Design review of a minibinder against a Vibrio AraC-type domain

An arginine on a loop, the first residue of a positively charged Arg-Lys-Arg run, was the most distinctive feature of the site. The target was an AraC-type arabinose-binding/dimerisation domain-containing protein from Vibrio, possibly a single domain of it, and the binders were a ranked series of variants of a 75-residue minibinder. Every structure here, and every rise, fall or lack of change in binding, was a computational estimate rather than a measurement.

Target sequence: MNYAIEFKSEHHRHLFATARKRTLKHQLVIVRTGLALIKLGKQEFAVKPEQGFWIPQNCLTALTVLPHTQLERCDLSLRLKESFPSSSGYVTLTPLMSALCDKLAVTPAHSAAHNELLAVLKREITELEPSSLPNPLNDAINHWEKASKALPNEVYLALLVREAIKRQQSGVSKDAIVEALFAGNLAQCDQACEAIAGRIL

Starting design: GYTLEEALAEVEKLASEPGAKMTIERDKDENTLIIIVMVEMIDDDGNEVFVEIDAVINLNTKLVVEMEIDVEELN

Predicted starting complex, target first:
Amino acid sequence: MNYAIEFKSEHHRHLFATARKRTLKHQLVIVRTGLALIKLGKQEFAVKPEQGFWIPQNCLTALTVLPHTQLERCDLSLRLKESFPSSSGYVTLTPLMSALCDKLAVTPAHSAAHNELLAVLKREITELEPSSLPNPLNDAINHWEKASKALPNEVYLALLVREAIKRQQSGVSKDAIVEALFAGNLAQCDQACEAIAGRIL
Amino acid sequence: GYTLEEALAEVEKLASEPGAKMTIERDKDENTLIIIVMVEMIDDDGNEVFVEIDAVINLNTKLVVEMEIDVEELN
Repeated sequence: MNYAIEFKSEHHRHLFATARKRTLKHQLVIVRTGLALIKLGKQEFAVKPEQGFWIPQNCLTALTVLPHTQLERCDLSLRLKESFPSSSGYVTLTPLMSALCDKLAVTPAHSAAHNELLAVLKREITELEPSSLPNPLNDAINHWEKASKALPNEVYLALLVREAIKRQQSGVSKDAIVEALFAGNLAQCDQACEAIAGRIL
Repeated sequence: GYTLEEALAEVEKLASEPGAKMTIERDKDENTLIIIVMVEMIDDDGNEVFVEIDAVINLNTKLVVEMEIDVEELN
């Protein structure tokens, strides 16, 4: 079996967020529907439907996937001989790359056909030119606590629930979280966390 | 989920394998400890594998925030 390149297509019904950690493989992240956020250093970048984002290995990063998001990821081993882009950023999928990803999503993993498609995708990835162009949504996300009116309600609520979970993991009591983030409204907190994260605090 | 003891036991077990590479980094902004262990080894079935552990521990609470053990076959 060749594990040097892996492709996954996943649907997230609820908020999914990783801790900040270093990537061990190069990653191409693609959003088909919904929204994902990639934190690099101190900045978050929104990946919208039909956008890709390239993350070279050894980046200190965190991934947040909002509810109802179809996410595709291609992980590329450092053992590959090809030269891949060294800068992170947004990538525009070519028609060929988009079609390869569509086909990969419905082709059995580890099949000969799947491996052939991955080989073509790998070559296309070597030619990516990641971009860091400004995105107004990114500004609102990076200031989300003070910029709540600049965000869609669903995005704001997802960020609020993510913050609640992060504070809980840092040892903050549920009562303090409810007071600080939900104006003391326990029912609102429970309802938001259940809807967004699939569980209460 | 892993307790701290369970996570550190897995880390120590893999780190003692011949050729294991281990890094430990503190993320001062998140106040977490990031532990990565990687090794190419032969599993119990004789397969050549690449094993990695990613662990993130919150230093305020000593809770394991993230624990992932990934095994790749090297055919």

In the starting model, the binder's Glu25 formed a salt bridge with target Arg22, its Asp27 and Asp29 with Arg20, and its Glu66 and Glu68 with Lys21. Binder Ile36, Met38 and Glu52 lay against target Leu24, while binder Asn58 and Thr61 met the target helix carrying Gln169 and Ser170. Each mutant carried one replacement in the working design, meaning the best binder up to that point.

1. The replacement p.Asp27Gln put a neutral amide in the binder's first strand, where the aspartate had formed a salt bridge with target Arg20. Computed binding went down sharply, and Asp27 stayed. The mutant could not be placed reliably on the target, so its contacts were unknown. Glutamine is longer and uncharged, and the lost pairing with the arginine was the likely cost.

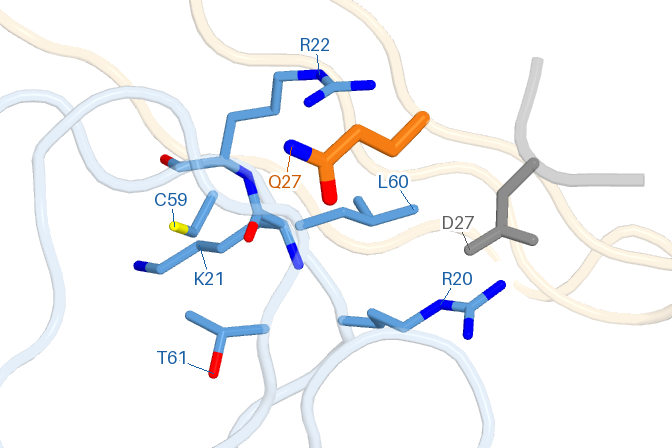
Binder p.Asp27Gln, superimposed on the earlier pose, is shown near target Arg20, Lys21 and Arg22, with the old side chain gray, the new one orange and target residues blue. Dashes in these pictures mark polar contacts in a single prediction; the description keeps to bonds found in a majority of the models.

2. Binder Lys62, a loop residue with no lasting target contact, became hydrophobic in p.Lys62Leu. Computed binding was essentially unchanged, and the lysine was retained. Leucine found no partner either, which suggested that this side chain lay outside the interface.

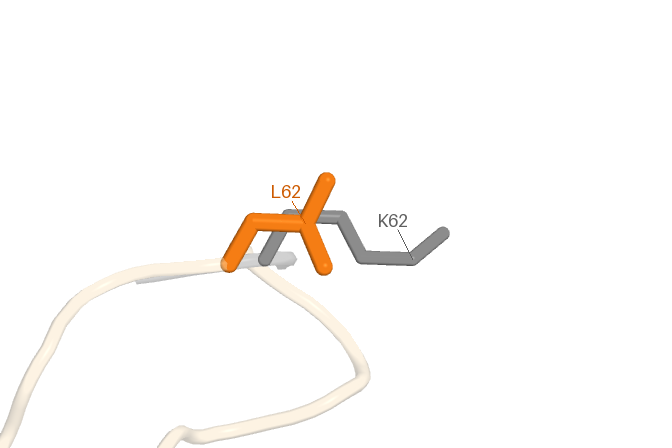
Binder p.Lys62Leu is shown with no target residue near enough to draw.

3. In the loop after the binder's first strand, p.Glu30Ser replaced a glutamate that had paired with target Lys39 and Lys166. This mutant underperformed the working design by a wide margin in silico and was dropped. Its position on the target was too uncertain to assign contacts. Serine probably lacked the reach and the charge needed to engage those lysines.

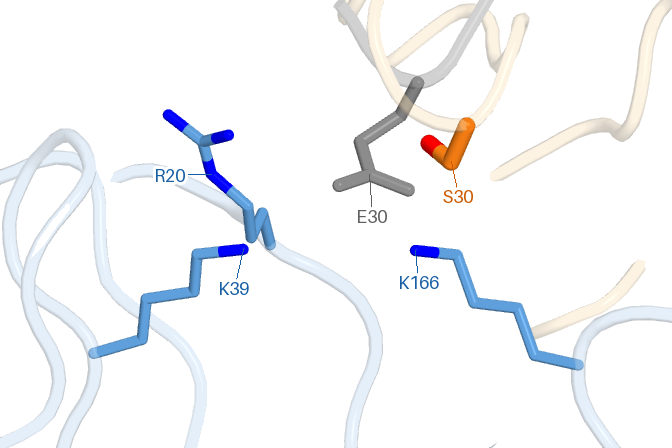
Binder p.Glu30Ser is shown with target Arg20, Lys39 and Lys166.

4. With p.Asn75Asp, an acid took the place of the binder's last residue, which had made no consistent contact with the target. The mutant performed on a par with the working design in silico and was not adopted. The aspartate also stayed free, although binder Asp54 now rested against target Lys21. Extra negative charge at the tail seemed to offer little.

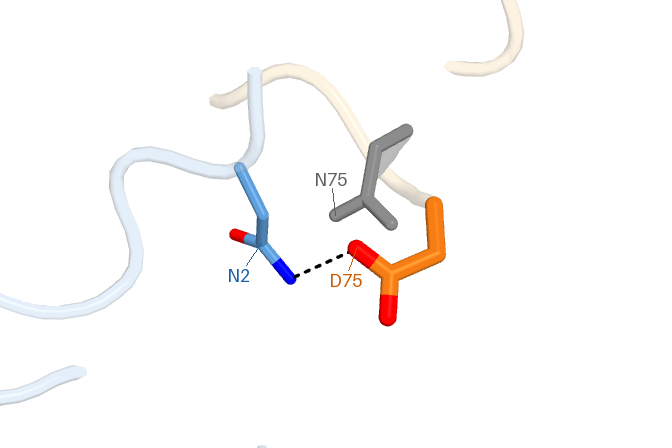
Binder p.Asn75Asp is shown near target Asn2, with the old binder superimposed on the new pose.

5. The fourth-strand replacement p.Glu73Ile altered a binder glutamate that had only grazed target Met1. Computed binding held level, so Glu73 remained. Isoleucine made no persistent contact, and presumably there had been little side-chain interaction to lose.

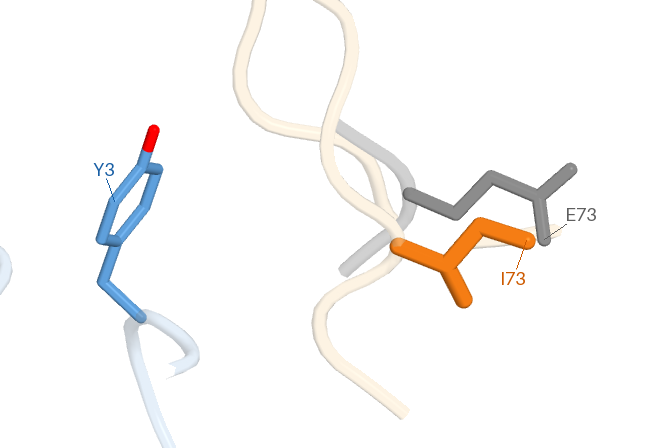
Binder p.Glu73Ile is shown with target Tyr3.

6. Binder Thr61, in a loop, had hydrogen-bonded to the backbone of target Gln169 and leaned on Ser170 before p.Thr61His introduced a ring. There was no appreciable change in computed binding, and the working design stood. Histidine bonded to the backbone of target Ser170 and lay against Gly171. Binder Glu25 also gained packing with target Arg22, as did binder Asn58 with target Ser170. One backbone hydrogen bond had apparently been traded for another of similar worth.

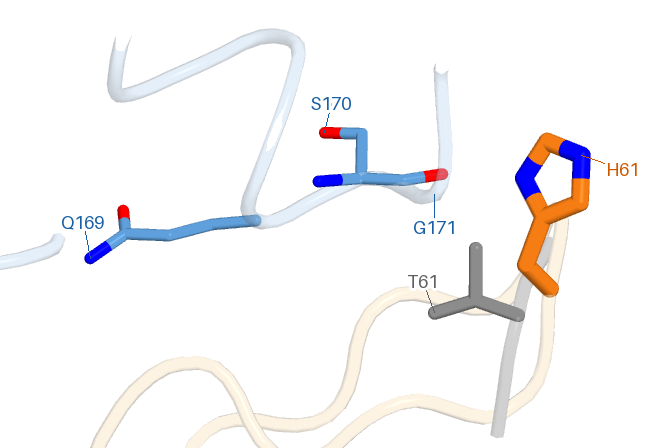
Binder p.Thr61His is shown with target Gln169, Ser170 and Gly171.

7. The replacement p.Asn75Gln lengthened the binder's terminal side chain, which had no regular partner on the target. In silico, the mutant roughly matched the working design, and it was set aside. Glutamine was equally unengaged, while binder Glu40 added packing against target Arg79. Length seemed to matter as little here as negative charge had.

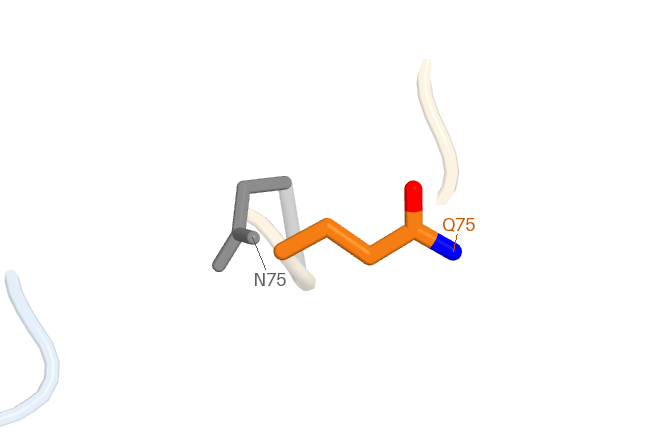
Binder p.Asn75Gln is shown with the old binder superimposed on the new pose and no target residue within drawing range.

8. In the binder's fourth strand, p.Glu66Asp shortened an acid that had hydrogen-bonded to the backbone of target Ala19, packed against Ala19 and Lys21, and formed a salt bridge with Lys21. Computed binding went up, and this mutant became the working design. Aspartate preserved all those interactions. Elsewhere, binder Asp54 met target Lys21 and binder Val65 met target Gln169, although binder Met38 left target Leu24 and binder Asp70 came near the like charge of target Glu6. Making the same contacts with a shorter, less flexible side chain may have seated the strand more favorably.

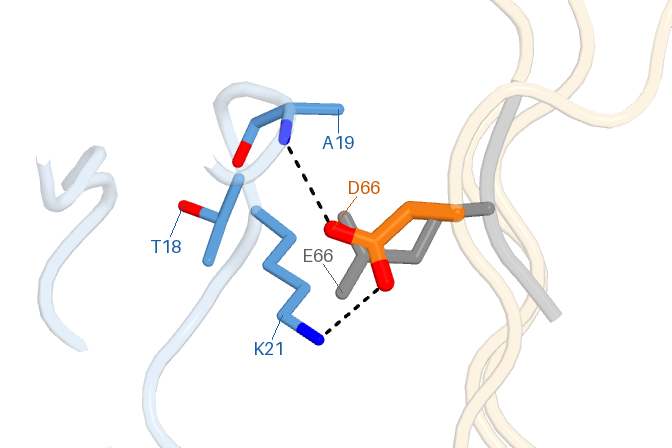
Binder p.Glu66Asp is shown with target Thr18, Ala19 and Lys21.

9. Binder Asn75, whose backbone now hydrogen-bonded to that of target Met1, took on a positive charge in p.Asn75Arg. Computed binding barely moved, and asparagine was kept. Arginine only brushed target Asn2, and binder Glu72 and Glu73 lost their packing against target Tyr3. With an acid, an amide and a base all tolerated, the last side chain appeared to contribute little.

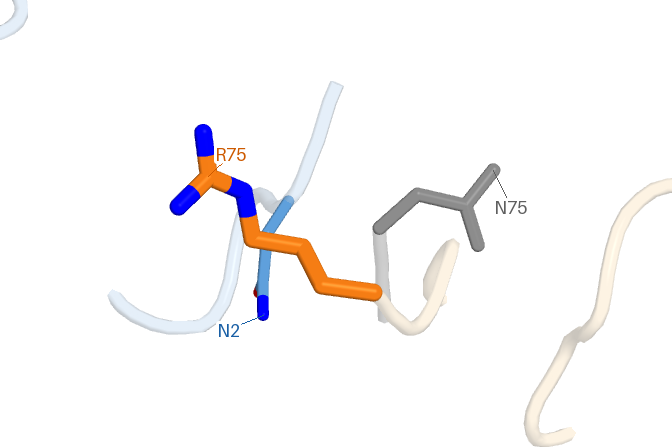
Binder p.Asn75Arg is shown with target Asn2.

10. The replacement p.Val71Trp placed a large aromatic group in the binder's fourth strand, where valine had lacked a stable target contact. The mutant came out about even with the working design in silico and went no further. Tryptophan did not engage the target either, which probably explained the tolerance. Binder Leu63 gained contact with target Gln169, while binder Glu73 parted from target Tyr3.

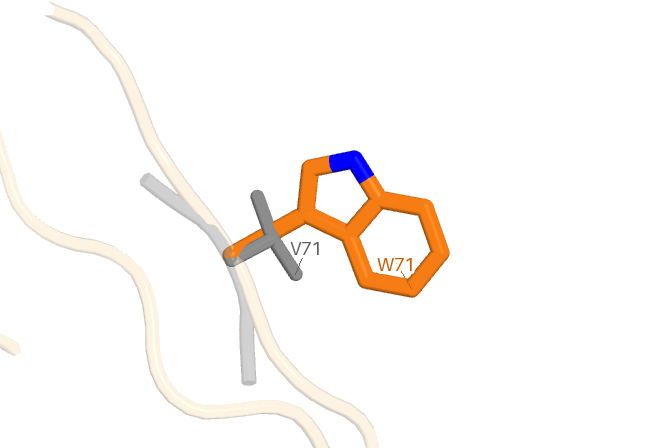
Binder p.Val71Trp is shown without target residues, none being close enough.

11. Near the binder's end, p.Leu74Phe exchanged a loop leucine that had rested against target Arg79. Computed binding stayed about where it was, and leucine remained. Phenylalanine touched target Tyr3 as well as Arg79, but binder Glu72 and Glu73 no longer met Tyr3. The ring may simply have taken over contact that its neighbors had supplied.

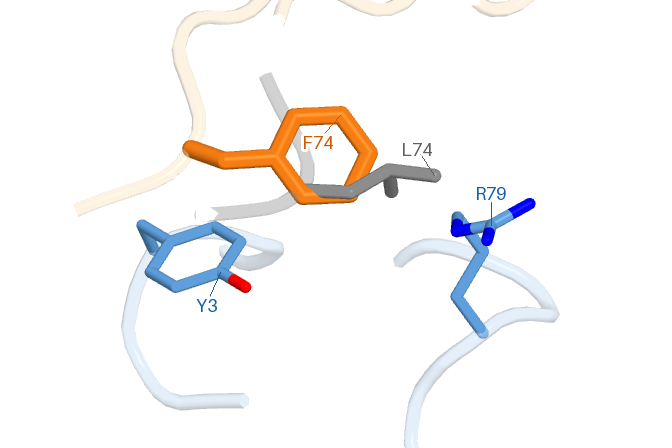
Binder p.Leu74Phe is shown with target Tyr3 and Arg79.

12. With p.Thr61Ser, the binder lost a methyl group from the loop residue that had bonded to the backbone of target Gln169 and lain against Ser170. The mutant outperformed the working design in silico, and Ser61 was carried forward with Asp66. Serine kept the same contacts. Binder Asn58 gained packing with target Ser170 and binder Leu63 with target Gln169, while binder Glu73 left target Tyr3. A small hydroxyl side chain plausibly let the loop settle against the helix more comfortably than threonine or histidine had.

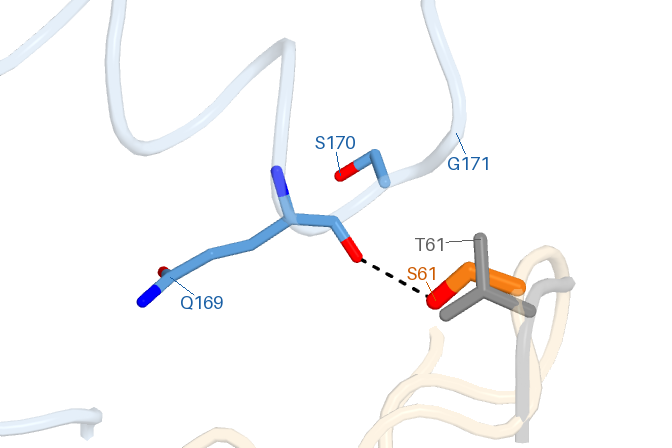
Binder p.Thr61Ser is shown with target Gln169, Ser170 and Gly171.

13. In the binder's third strand, p.Asp54Leu substituted a hydrophobic residue for an aspartate that by now formed a salt bridge with target Lys21. Computed binding went up, and Leu54 joined the working design. Leucine packed against target Lys21 and Leu24, and binder Glu68 gained packing with the same residues, although binder Val56 lost touch with Lys21. Because binder Asp66 and Glu68 still paired with the lysine's charge, position 54 was probably better used to cover its hydrocarbon stem and the nearby leucine.

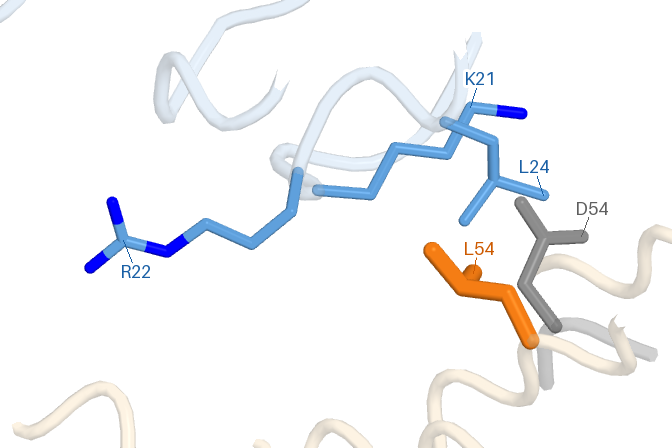
Binder p.Asp54Leu is shown with target Lys21, Arg22 and Leu24.

14. The charge reversal p.Asp70Lys affected a fourth-strand binder residue that had hydrogen-bonded to target Asn2 and paired with Lys25. It left computed binding much the same and was not retained. Lysine lay against target Leu24 and formed a salt bridge with target Asp75, while binder Glu72 took up target Lys25 and Tyr3. Binder Val71 and Glu73 lost their backbone hydrogen bonds to target Asn2. The gains and losses seemed to cancel.

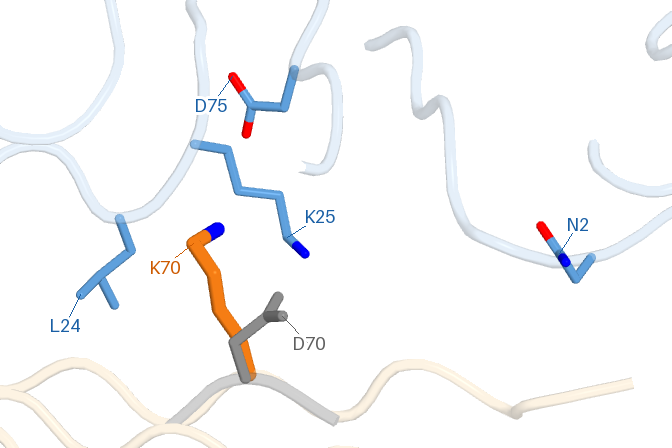
Binder p.Asp70Lys is shown with target Asn2, Leu24, Lys25 and Asp75.

15. Binder Asn58, in the third strand, had hydrogen-bonded to and packed against target Ser170 before p.Asn58Leu made it nonpolar. The mutant underperformed in silico, so asparagine stayed. Leucine contacted target Gln169 instead, binder Asn60 leaned on target Ser170, and binder Asp66 lost its packing with target Ala19. The new contacts probably could not repay the hydrogen bond, which a leucine side chain cannot form.

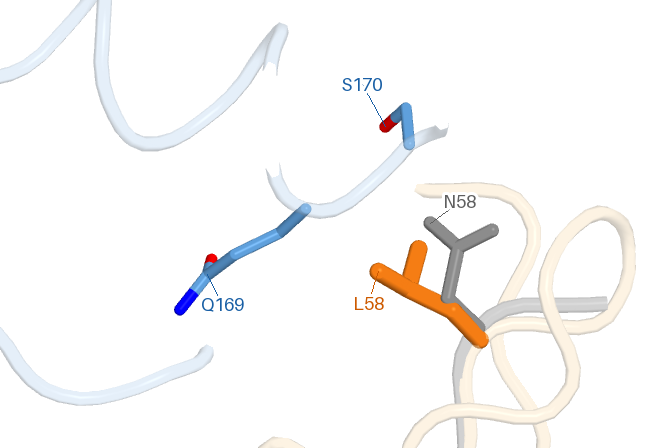
Binder p.Asn58Leu is shown with target Gln169 and Ser170.

16. The replacement p.Glu40Ala trimmed away a second-strand binder acid that had formed a salt bridge with target Arg79. Computed binding showed no real shift, and the working design kept Glu40. Alanine had no sustained target contact, while binder Glu72 gained a salt bridge with target Lys25. Either the Arg79 pairing was worth little, as is common for exposed salt bridges, or the new pairing may have offset its loss.

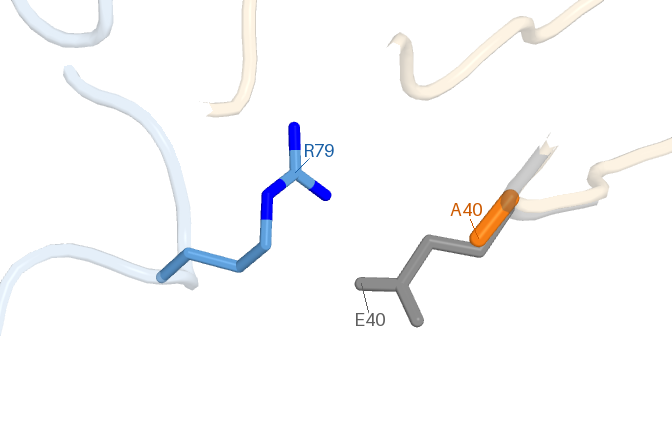
Binder p.Glu40Ala is shown with target Arg79.

17. In p.Asp27Met, a flexible hydrophobic side chain replaced the binder's first-strand aspartate, still paired with target Arg20. Computed binding went down steeply, and the mutant was discarded. No trustworthy bound arrangement emerged. Since polar glutamine and nonpolar methionine had fared alike, the short, charged side chain was most likely what this position required.

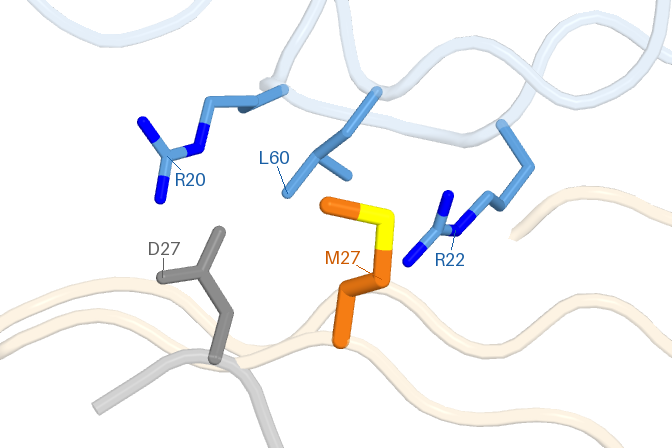
Binder p.Asp27Met, superimposed on the earlier pose, is shown with target Arg20, Arg22 and Leu60.

18. Binder Leu74, by now in only glancing contact with target Arg79, was enlarged in p.Leu74Trp. This mutant ran level with the working design in silico and was not taken up. Tryptophan packed against target Ala4 and Arg79, binder Met38 and Phe50 reached target Leu78, and binder Glu72 paired with target Lys25. The contacts did not explain the lack of gain, though phenylalanine had given the same result.

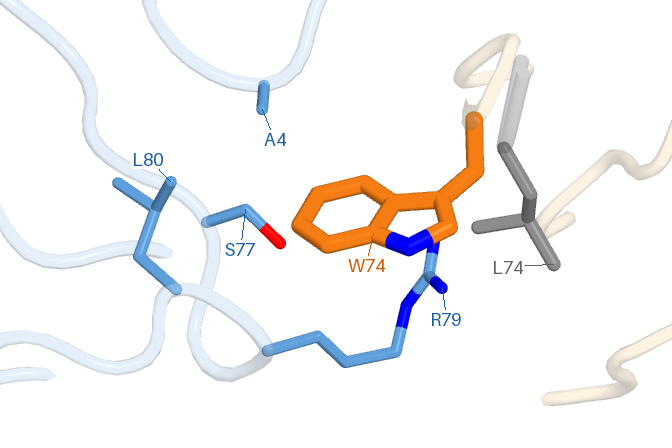
Binder p.Leu74Trp is shown with target Ala4, Ser77, Arg79 and Leu80.

The best design overall was mutant 13, which combined p.Glu66Asp, p.Thr61Ser and p.Asp54Leu. It far outperformed the starting design in silico, and its interface was predicted with confidence.

Final design: GYTLEEALAEVEKLASEPGAKMTIERDKDENTLIIIVMVEMIDDDGNEVFVEILAVINLNSKLVVDMEIDVEELN

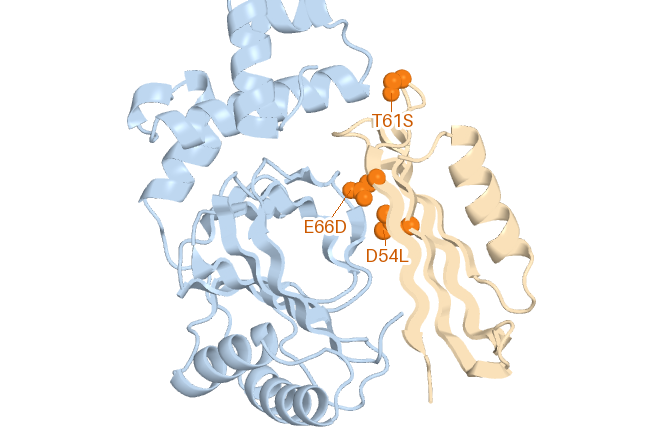
The whole final complex is shown with the target pale blue, the binder pale orange and the side chains from p.Asp54Leu, p.Thr61Ser and p.Glu66Asp as orange spheres.

Above all, the predictions favored acids facing the target's basic patch: binder Asp27 paired with target Arg20, and binder Glu30 lying against Arg20 while pairing with target Lys166. Around target Lys21 they favored a mix of charge and hydrophobic cover, with a short acid at binder position 66 that also reached the backbone of target Ala19, and leucine at position 54 spanning target Lys21 and Leu24. At target Gln169 and Ser170 they preferred compact hydrogen-bonding side chains, namely binder Asn58 and Ser61. Binder Glu25, Asp29, Ile36 and Glu68 also lined the modelled interface, but they were never varied, so their importance remained untested.

The replacements tried at binder positions 40, 62, 70, 71 and 73 to 75 made little difference, and large aromatics near the tail brought no predicted benefit. The changes to avoid, on these predictions, were removing the charge at binder position 27 or 30 and giving up the hydrogen bond at position 58 for a nonpolar contact.